Designing a minibinder against prephenate dehydrogenase

The target is prephenate dehydrogenase from Pseudomonadota, possibly a single domain of it: MHDSVIDRLNDTLKELYHQAIDADKKLAALRAKGQAKFSAVLREDSDFITHADHFMPYVAELAEELELLSSSSEAEYQALLTRMVHKIQLLATTLGQFMRLD

The starting design is a 93-residue minibinder: MSRSDLSPAERREIRALIAELRRLLSQRELDIEAAVSVVRRIAAIYPDPNEVFMYLMDAAERAGGGDSFKKAYRVLAAFRRSRRRAALARRNQ

This is the structural model for those sequences.
């Protein structure tokens, strides 16, 4: 029904998963040196239900949402997709900004 | 809480469970109840939710094929739904 969009989102999530592995390693190293003290990597007013001090839990939320999207009704699909794309964009931007920090 | 806290027996069990998960994700038809059962057993030994997700995703990547990640997402969703129901039931008693 919307298989090509779902496949593209799946590819994006694979990329985010790998990026989150690297980001969480960097974050753990910074915390070991006392150089990262924030309790959440995204603002609480984001569309994410997750509030975590590292990136992987946010990828897991998106993975769960991809399953919801793939099983959604036609009435629900567009709203779920729009929200999911905004969340992906936020997470990807935040990961990119974080990985550029030294 | 870390991997260094696991006994040799627990490490062997985790390795066997990950191998079983990889096998289930490789099958043409996903036996979702079996896969959720394996994930639940991993979570019982190694309860950090990030490690459970990472093991599931690693198993999906090693299983190969374009559908393995979609199957892993279905397993994840089912596992998390089950955990939310259990937590809610405990609070409502």
């Amino acid at each position: 029904m919307h298989d090509s969009v779902i496949d593209r989102l799946n590819d994006t999530l694979k990329e985010l998963y790998h990026q989150a592995i690297d980001a969480d390693k960097k974050l753990a190293a910074l915390r070991a040196k006392g150089q990262a003290k924030f309790s959440a990597v995204l603002r609480e007013d984001s569309d994410f239900i997750t509030h975590a001090d590292h990136f992987m839990p946010y990828v897991a939320e998106l993975a769960e949402e991809l399953e919801l999207l793939s099983s959604s009704s036609e009435a629900e699909y567009q709203a779920l997709l729009t929200r999911m794309v905004h969340k992906i964009q936020l997470l990807a931007t935040t990961l990119g900004q974080f990985m550029r920090l030294d | 809480m870390s991997r260094s806290d696991l006994s040799p027996a627990e490490r062997r069990e985790i390795r066997a469970l990950i191998a079983e998960l990889r096998r289930l994700l490789s099958q043409r038809e996903l036996d979702i109840e079996a896969a959720v059962s394996v994930v639940r057993r991993i979570a019982a030994i190694y309860p950090d939710p990030n490690e459970v997700f990472m093991y599931l995703m690693d198993a999906a990547e090693r299983a190969g094929g374009g559908d393995s990640f979609k199957k892993a997402y279905r397993v994840l969703a089912a596992f998390r739904r089950s955990r939310r129901r259990a937590a809610l039931a405990r609070r409502n008693q």

The site is a helical surface formed by two stretches of the target. One carries Asp7, Asn10, Leu13, Lys14, Tyr17 and His18. The other presents a largely nonpolar patch of Met56, Pro57, Val59, Ala60, Ala63 and Leu66, alongside the acidic Glu64 and Glu67. The binder meets this surface with its third and fourth helices.

All structures and binding effects described here come from computation, and none has been measured. Each candidate makes one or more substitutions in the template, meaning the best design so far, and is compared with it. The starting design is the first template.

1. What happens when D58K, F69W and K70N are made together? The binder's Asp58 only grazes target Tyr17, Phe69 rests against target Lys14, and Lys70 forms a salt bridge with target Asp7. The candidate ranks far lower, with no reliable bound arrangement, and the template stays. Asparagine cannot keep a salt bridge, tryptophan needs more room than phenylalanine, and D58K reverses a charge. Any of these could be responsible.

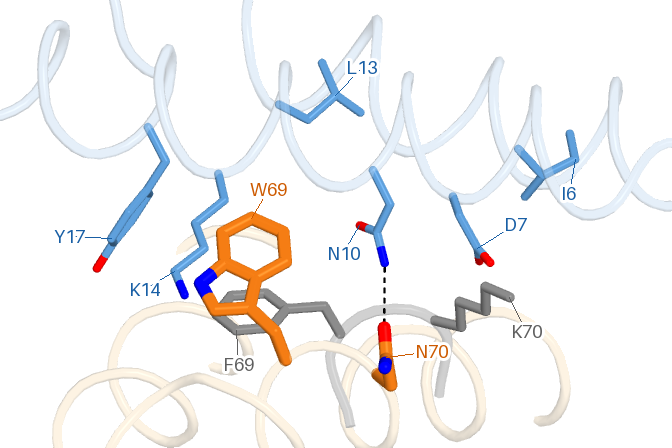
F69W and K70N near target Asp7, Asn10, Lys14 and Tyr17, with old side chains in gray, new ones in orange and target residues in blue. Here and below, any dashes link polar atoms that lie close in one sampled model; the text counts only contacts that most of the models share.

2. How does the binder respond to M57A, K71R and R91P? Its Met57 lies against target Tyr17, while Lys71 and Arg91 make no lasting contact with the target. Computed binding goes down sharply, and the substitutions are dropped. The prediction finds no convincing placement for the binder. Alanine removes most of the side chain that meets Tyr17, which is a plausible cause, although a proline could also disturb the end of the fourth helix.

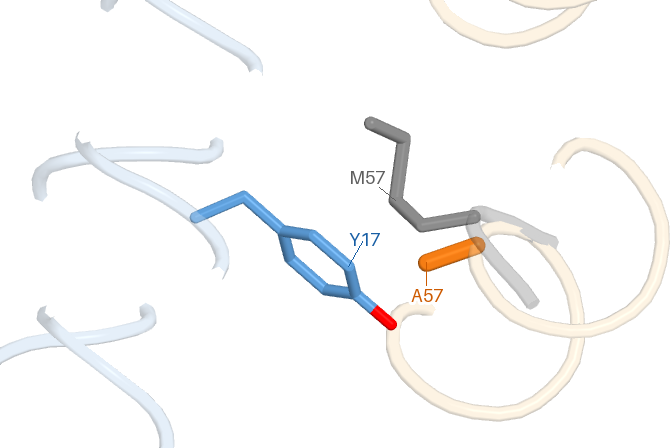
M57A beside target Tyr17, with the candidate laid onto the template's pose.

3. What about D58I, E61T and F69Y? In the template, Asp58 brushes target Tyr17, Glu61 hydrogen-bonds to target His18, and Phe69 packs against target Lys14. This combination comes out far behind in the prediction and is set aside. With no trustworthy complex to inspect, the explanation is tentative. Threonine may be too short to reach His18, and both it and isoleucine branch close to the backbone, which can be awkward in a helix. Tyrosine also adds a hydroxyl that has to be accommodated.

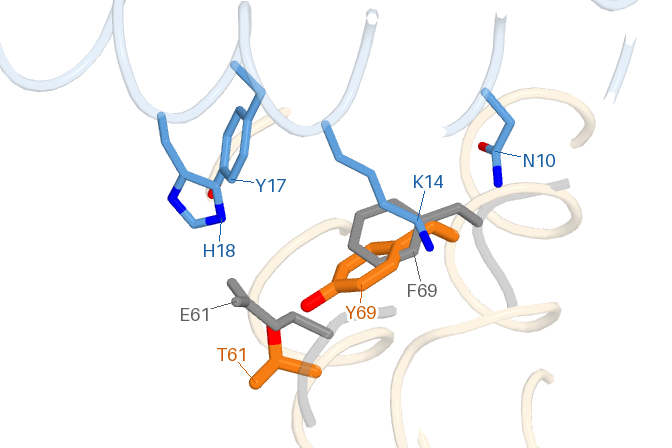
F69Y and E61T near target Asn10, Lys14, Tyr17 and His18, with the candidate laid onto the template's pose.

4. What does M57A do alone? The only contact directly at stake is the packing of the binder's Met57 against target Tyr17. The candidate ranks far lower, again without a dependable pose, so methionine stays. This substitution is therefore enough to produce a loss like that of candidate 2. Methionine's flexible, sulfur-containing chain fits well against aromatic rings, and alanine's methyl group probably leaves a gap.

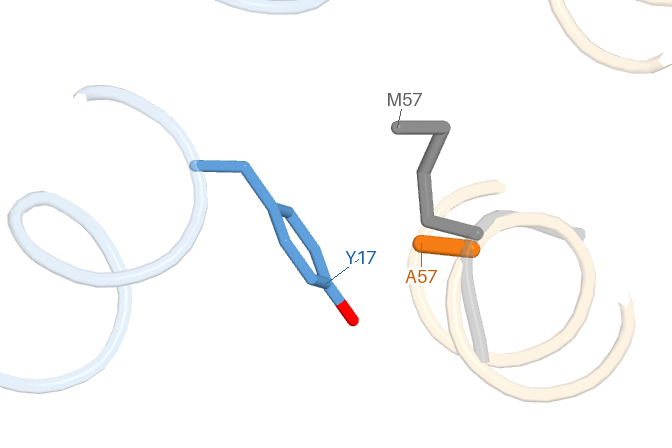
M57A and target Tyr17, shown with the candidate superimposed on the template's pose.

5. Does the length of an acidic side chain matter, as in E61D? The binder's Glu61 hydrogen-bonds to target His18, and aspartate offers the same charge on a chain one carbon shorter. Computed binding goes down, and the template keeps its glutamate. Asp61 packs against target Tyr17 and no longer bonds to His18, which suggests that it cannot reach that far. Elsewhere, the salt bridge from binder Arg84 to target Glu64 also disappears.

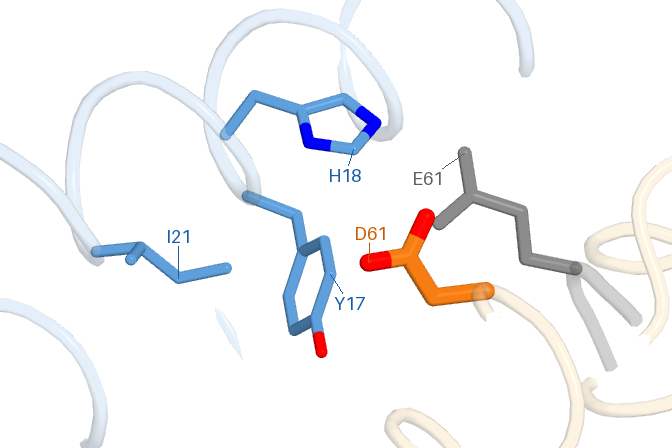
E61D among target Tyr17, His18 and Ile21.

6. How do N50A, M54F and R74K fare as a group? The binder's Asn50 hydrogen-bonds to target His54 and touches Pro57, its Met54 packs against target Met56, and its Arg74 lies along target Glu67. The group falls far behind in the prediction and is not kept. No credible docking emerges. A rigid ring may fit poorly where a flexible methionine met Met56, but this candidate cannot separate that effect from the other two.

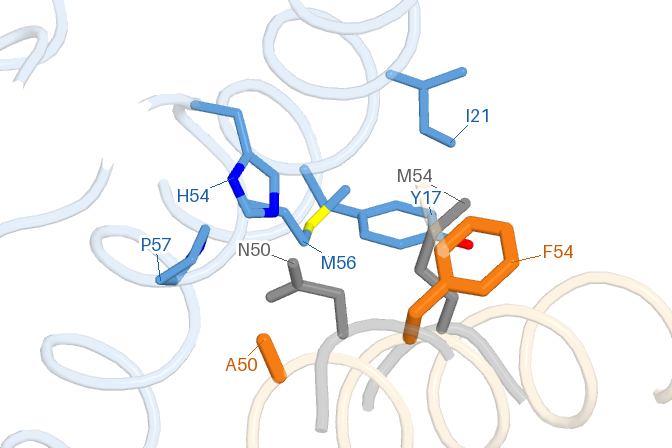
N50A and M54F near target His54, Met56 and Pro57.

7. What follows from F53Y, F69I and R74Q? The binder's Phe53 sits in the patch formed by target Met56, Val59, Ala60 and Ala63. Phe69 meets target Lys14, and Arg74 meets target Glu67. Computed binding drops steeply, the binder's position becomes uncertain, and the template is unchanged. Burying a hydroxyl in a nonpolar patch is usually costly, so F53Y is a reasonable suspect. Losing the ring at 69 or the positive charge at 74 could matter too.

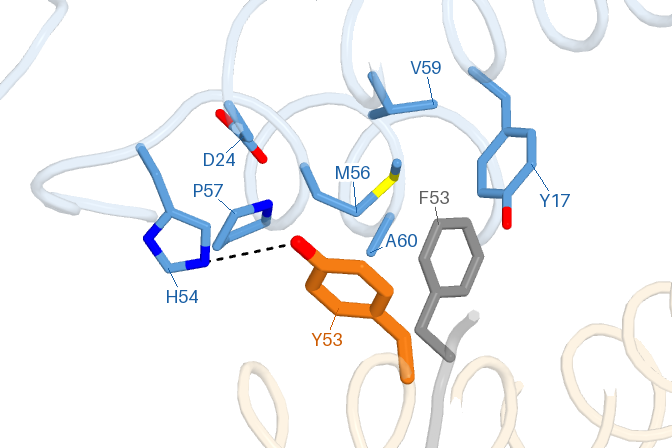
F53Y near target Tyr17, Met56, Val59 and Ala60.

8. Where do S68T, K70R and Y73I leave the design? The binder's Ser68 has no regular partner on the target, and Lys70 pairs with target Asp7. Tyr73 hydrogen-bonds to target Asn10 and packs against Leu13, Ala63 and Leu66. The candidate ranks lower and is not adopted. Thr68 still makes no steady contact, and Arg70 keeps the salt bridge. Ile73 touches Leu13 and Ala63 but loses Asn10 and Leu66. The binder's Phe53 and Phe69 both gain contact with target Tyr17, while Phe53 leaves Ala63. The smaller residue at 73 may let the interface shift, though no single substitution can be blamed.

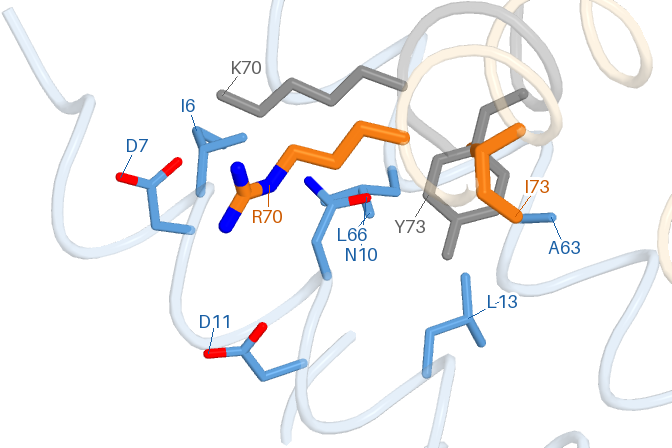
Y73I and K70R near target Asp7, Asn10, Leu13, Ala63 and Leu66.

9. What is the effect of N50M by itself? The binder's Asn50 has a hydrogen bond to target His54 and packs against target Pro57. With methionine there, the design comes out far behind in the prediction, and the substitution is discarded. No well-defined complex is found. Methionine gives up the hydrogen bond and is also longer, so one possible reading is that there is too little room beside Pro57.

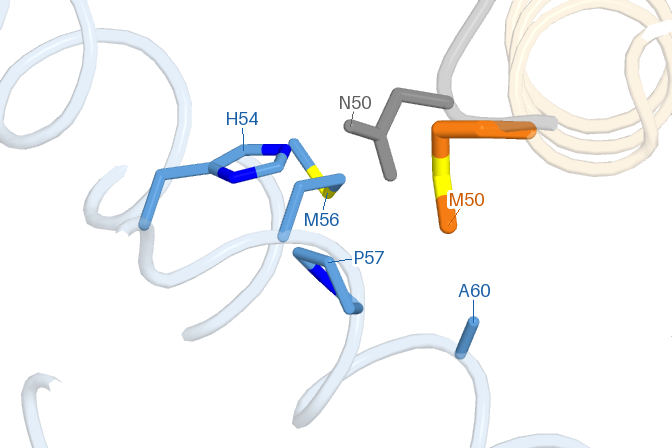
N50M beside target His54, Met56, Pro57 and Ala60.

10. How does M57R compare with the template? It puts a long, positively charged side chain where the binder's Met57 packs against target Tyr17. The candidate ranks far lower and has no reliable pose, so Met57 remains. Arginine can stack on aromatic rings, but its charge is costly to shield from water. Together with the alanine result, this suggests that the position needs both bulk and nonpolar character.

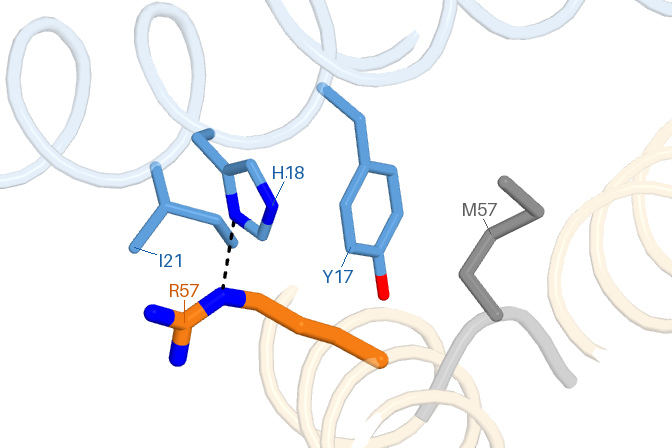
M57R near target Tyr17, His18 and Ile21.

11. What do K70P, Y73H and A77S do to the fourth helix and its contacts? The binder's Lys70 pairs with target Asp7, Tyr73 reaches target Asn10, Leu13, Ala63 and Leu66, and Ala77 sits against target Glu67. Computed binding goes down by a wide margin, and none of the three is carried forward. The binder cannot be placed with confidence. Proline removes the charge and may distort the helix, while histidine and serine make the contact face more polar.

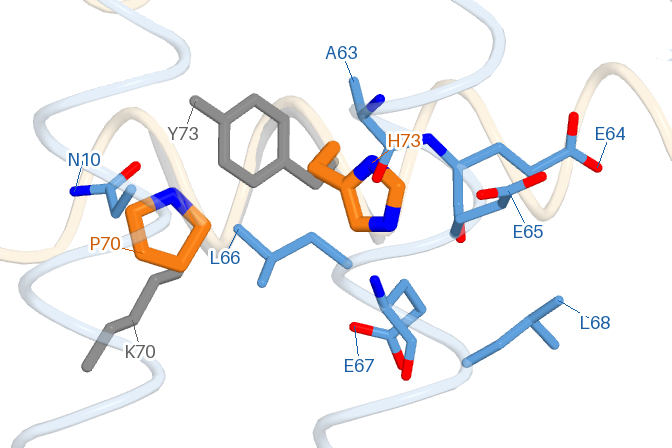
Y73H and K70P near target Asn10, Ala63, Leu66 and Glu67, with the candidate laid onto the template's pose.

12. What comes of D58T, at a position that only skims target Tyr17? The candidate ranks lower, and the binder keeps Asp58. Threonine makes the same marginal contact, so the contacts do not explain the loss.

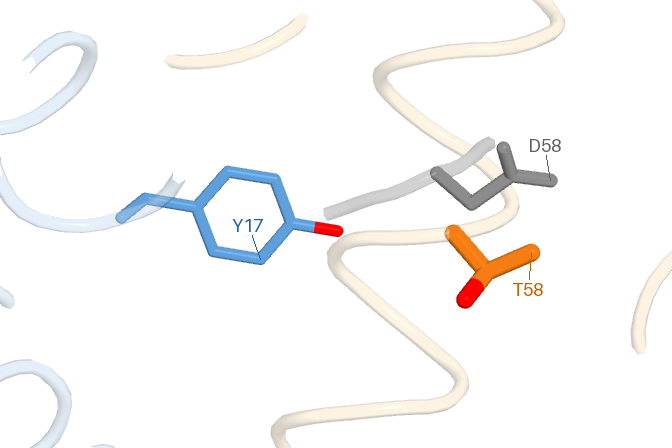
D58T next to target Tyr17.

13. How does R80W play out? The binder's Arg80 lies along target Glu64 and forms a salt bridge with it, whereas tryptophan offers a broad, uncharged ring. The prediction puts this candidate far behind, with no settled binding position, and arginine stays. The likely reason is that Glu64 loses a charged partner and gains a bulky neighbor that cannot follow its shape as a flexible chain can.

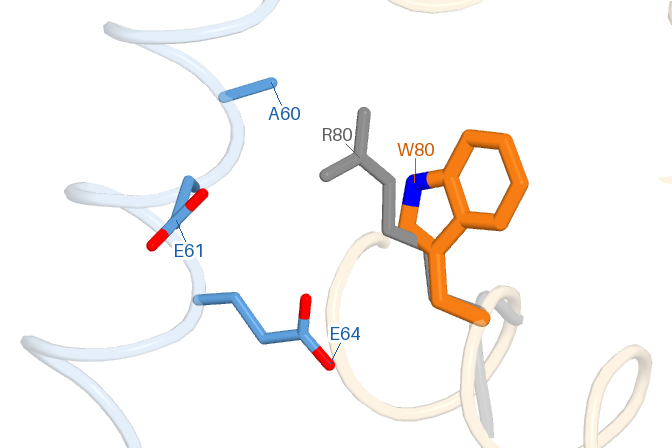
R80W near target Ala60, Glu61 and Glu64, with the candidate laid onto the template's pose.

14. What does K70R do on its own? The binder's Lys70 forms a salt bridge with target Asp7, and arginine has the same charge. Computed binding goes up sharply, and this candidate becomes the template. Arg70 keeps the salt bridge and also packs against target Ile6 and Asn10. Its longer reach and flat, broad tip probably let it cover more of that helix. The gain comes even though binder Asn50 loses its hydrogen bond to target His54. Candidate 8 also contained K70R, so its other substitutions apparently masked the benefit.

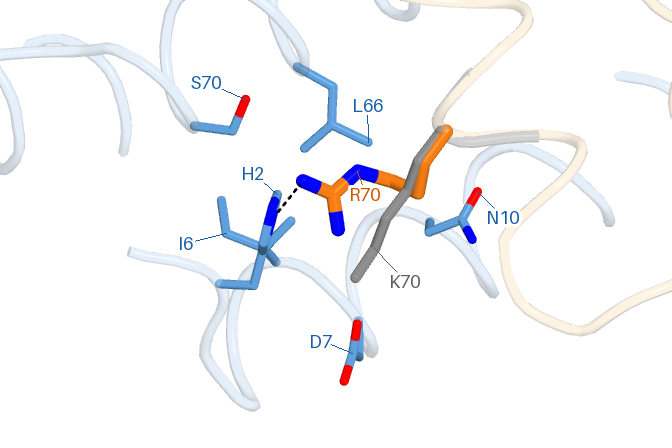
K70R among target Ile6, Asp7, Asn10, Leu66 and Ser70.

15. With Arg70 in place, what do N50A, Y73I and L76F bring? The binder's Asn50 now just packs against target Pro57. Tyr73 hydrogen-bonds to target Asn10 and packs against it, Leu13, Ala63 and Leu66, while Leu76 makes only glancing contact with target Ala60, Ala63 and Glu64. The candidate comes out ahead in the prediction and becomes the template, with all three substitutions. Ala50 still touches Pro57, Ile73 retains Ala63 and Leu66, and Phe76 packs against Ala60 and Glu64. In addition, binder Phe69 gains target Tyr17, and Arg70 gains a salt bridge to target Glu67. The larger ring at 76 may compensate for the smaller residue at 73, a pairing that candidate 8 lacked, but the credit belongs to the set.

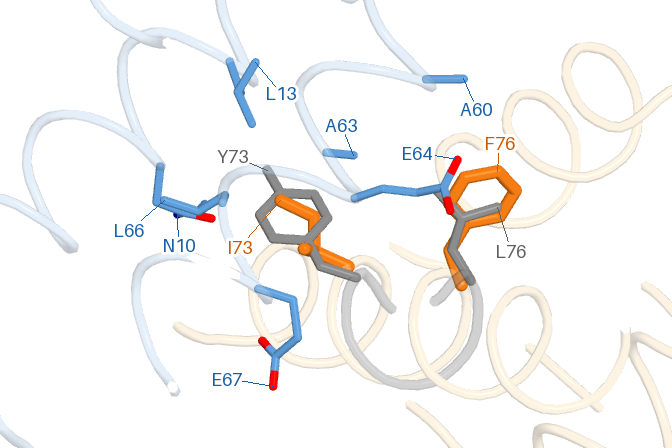
Y73I and L76F near target Asn10, Leu13, Ala60, Ala63, Glu64 and Leu66.

16. What difference do M1P, E10Q and R74K make? The binder's Met1, in a loop, and Glu10, in the first helix, have no persistent contact with the target, and Arg74 now only grazes target Glu67. Computed binding is essentially unchanged, so the template stays. Pro1 and Gln10 likewise make no steady contact, and Lys74 keeps the charge and the faint touch on Glu67. These positions appear to contribute little to this interface.

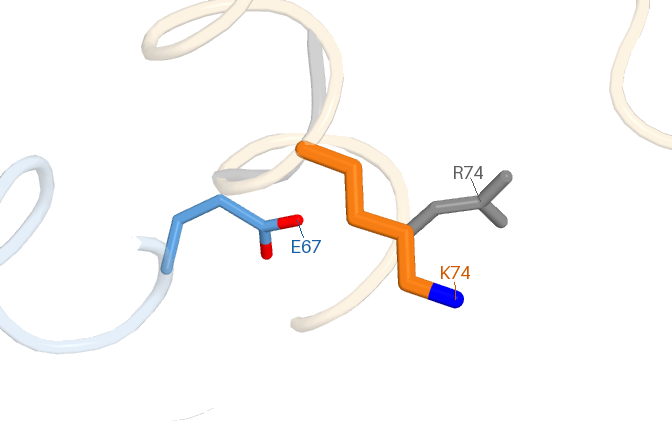
R74K beside target Glu67.

17. What happens with R70T? In the current template, the binder's Arg70 packs against target Ile6 and Asn10, forms a salt bridge with Glu67 and hydrogen-bonds to the target's Ser70. The candidate ranks lower, and arginine is retained. Thr70 makes a hydrogen bond to Asn10 but loses the other contacts. A short, neutral side chain presumably cannot span the two stretches of the target as arginine does.

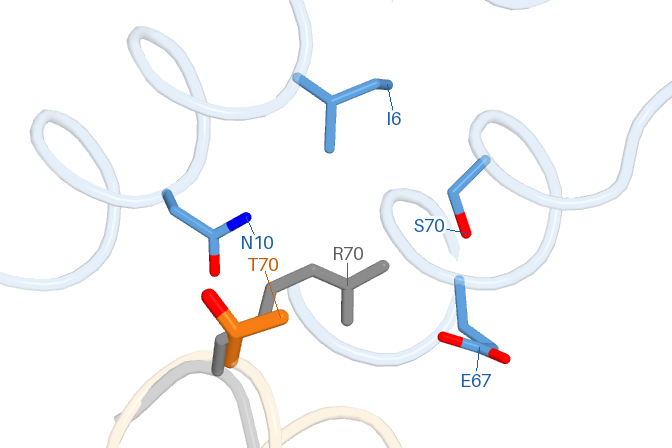
R70T among target Ile6, Asn10, Glu67 and Ser70.

The best design overall is candidate 15, which carries N50A, K70R, Y73I and L76F. It ranks far higher than the starting design in predicted binding, and its interface is modelled with confidence.

Its sequence is: MSRSDLSPAERREIRALIAELRRLLSQRELDIEAAVSVVRRIAAIYPDPAEVFMYLMDAAERAGGGDSFRKAIRVFAAFRRSRRRAALARRNQ

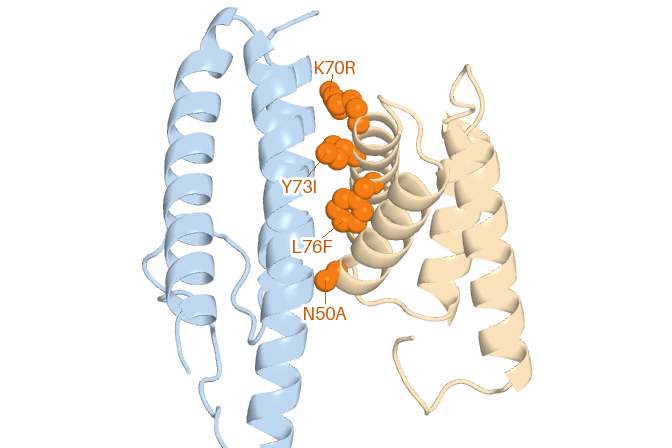
The whole final complex, with the target in pale blue, the binder in pale orange and the side chains that differ from the start as orange spheres.

For this target, the predictions favor a nonpolar center with long, charged side chains around it. On the binder's third helix, Phe53 covers target Met56, Val59, Ala60 and Ala63, Met54 meets Met56, and Met57 lies against Tyr17. On the fourth, Phe69 packs against target Lys14 and Tyr17, Ile73 against Ala63 and Leu66, Phe76 against Ala60 and Glu64, and Ala77 against Glu67. Of these positions, only 57 was changed alone, and neither alanine nor arginine could replace its methionine. Ile73 and Phe76 are supported as a set with Ala50, which sits against target Pro57.

Among the charged residues, the clearest predicted gain comes from arginine at binder position 70, where it reaches target Ile6, Asn10, Glu67 and Ser70. The predictions also favor Arg80, which pairs with target Glu64 alongside Arg84, and a glutamate at 61 long enough to reach target His18. Asp58, which in the final model has a backbone hydrogen bond to target Tyr17, is preferred to threonine. The changes to avoid are shortening the side chains at 57, 61 or 70, putting a charge at 57, and placing methionine at 50 or tryptophan at 80.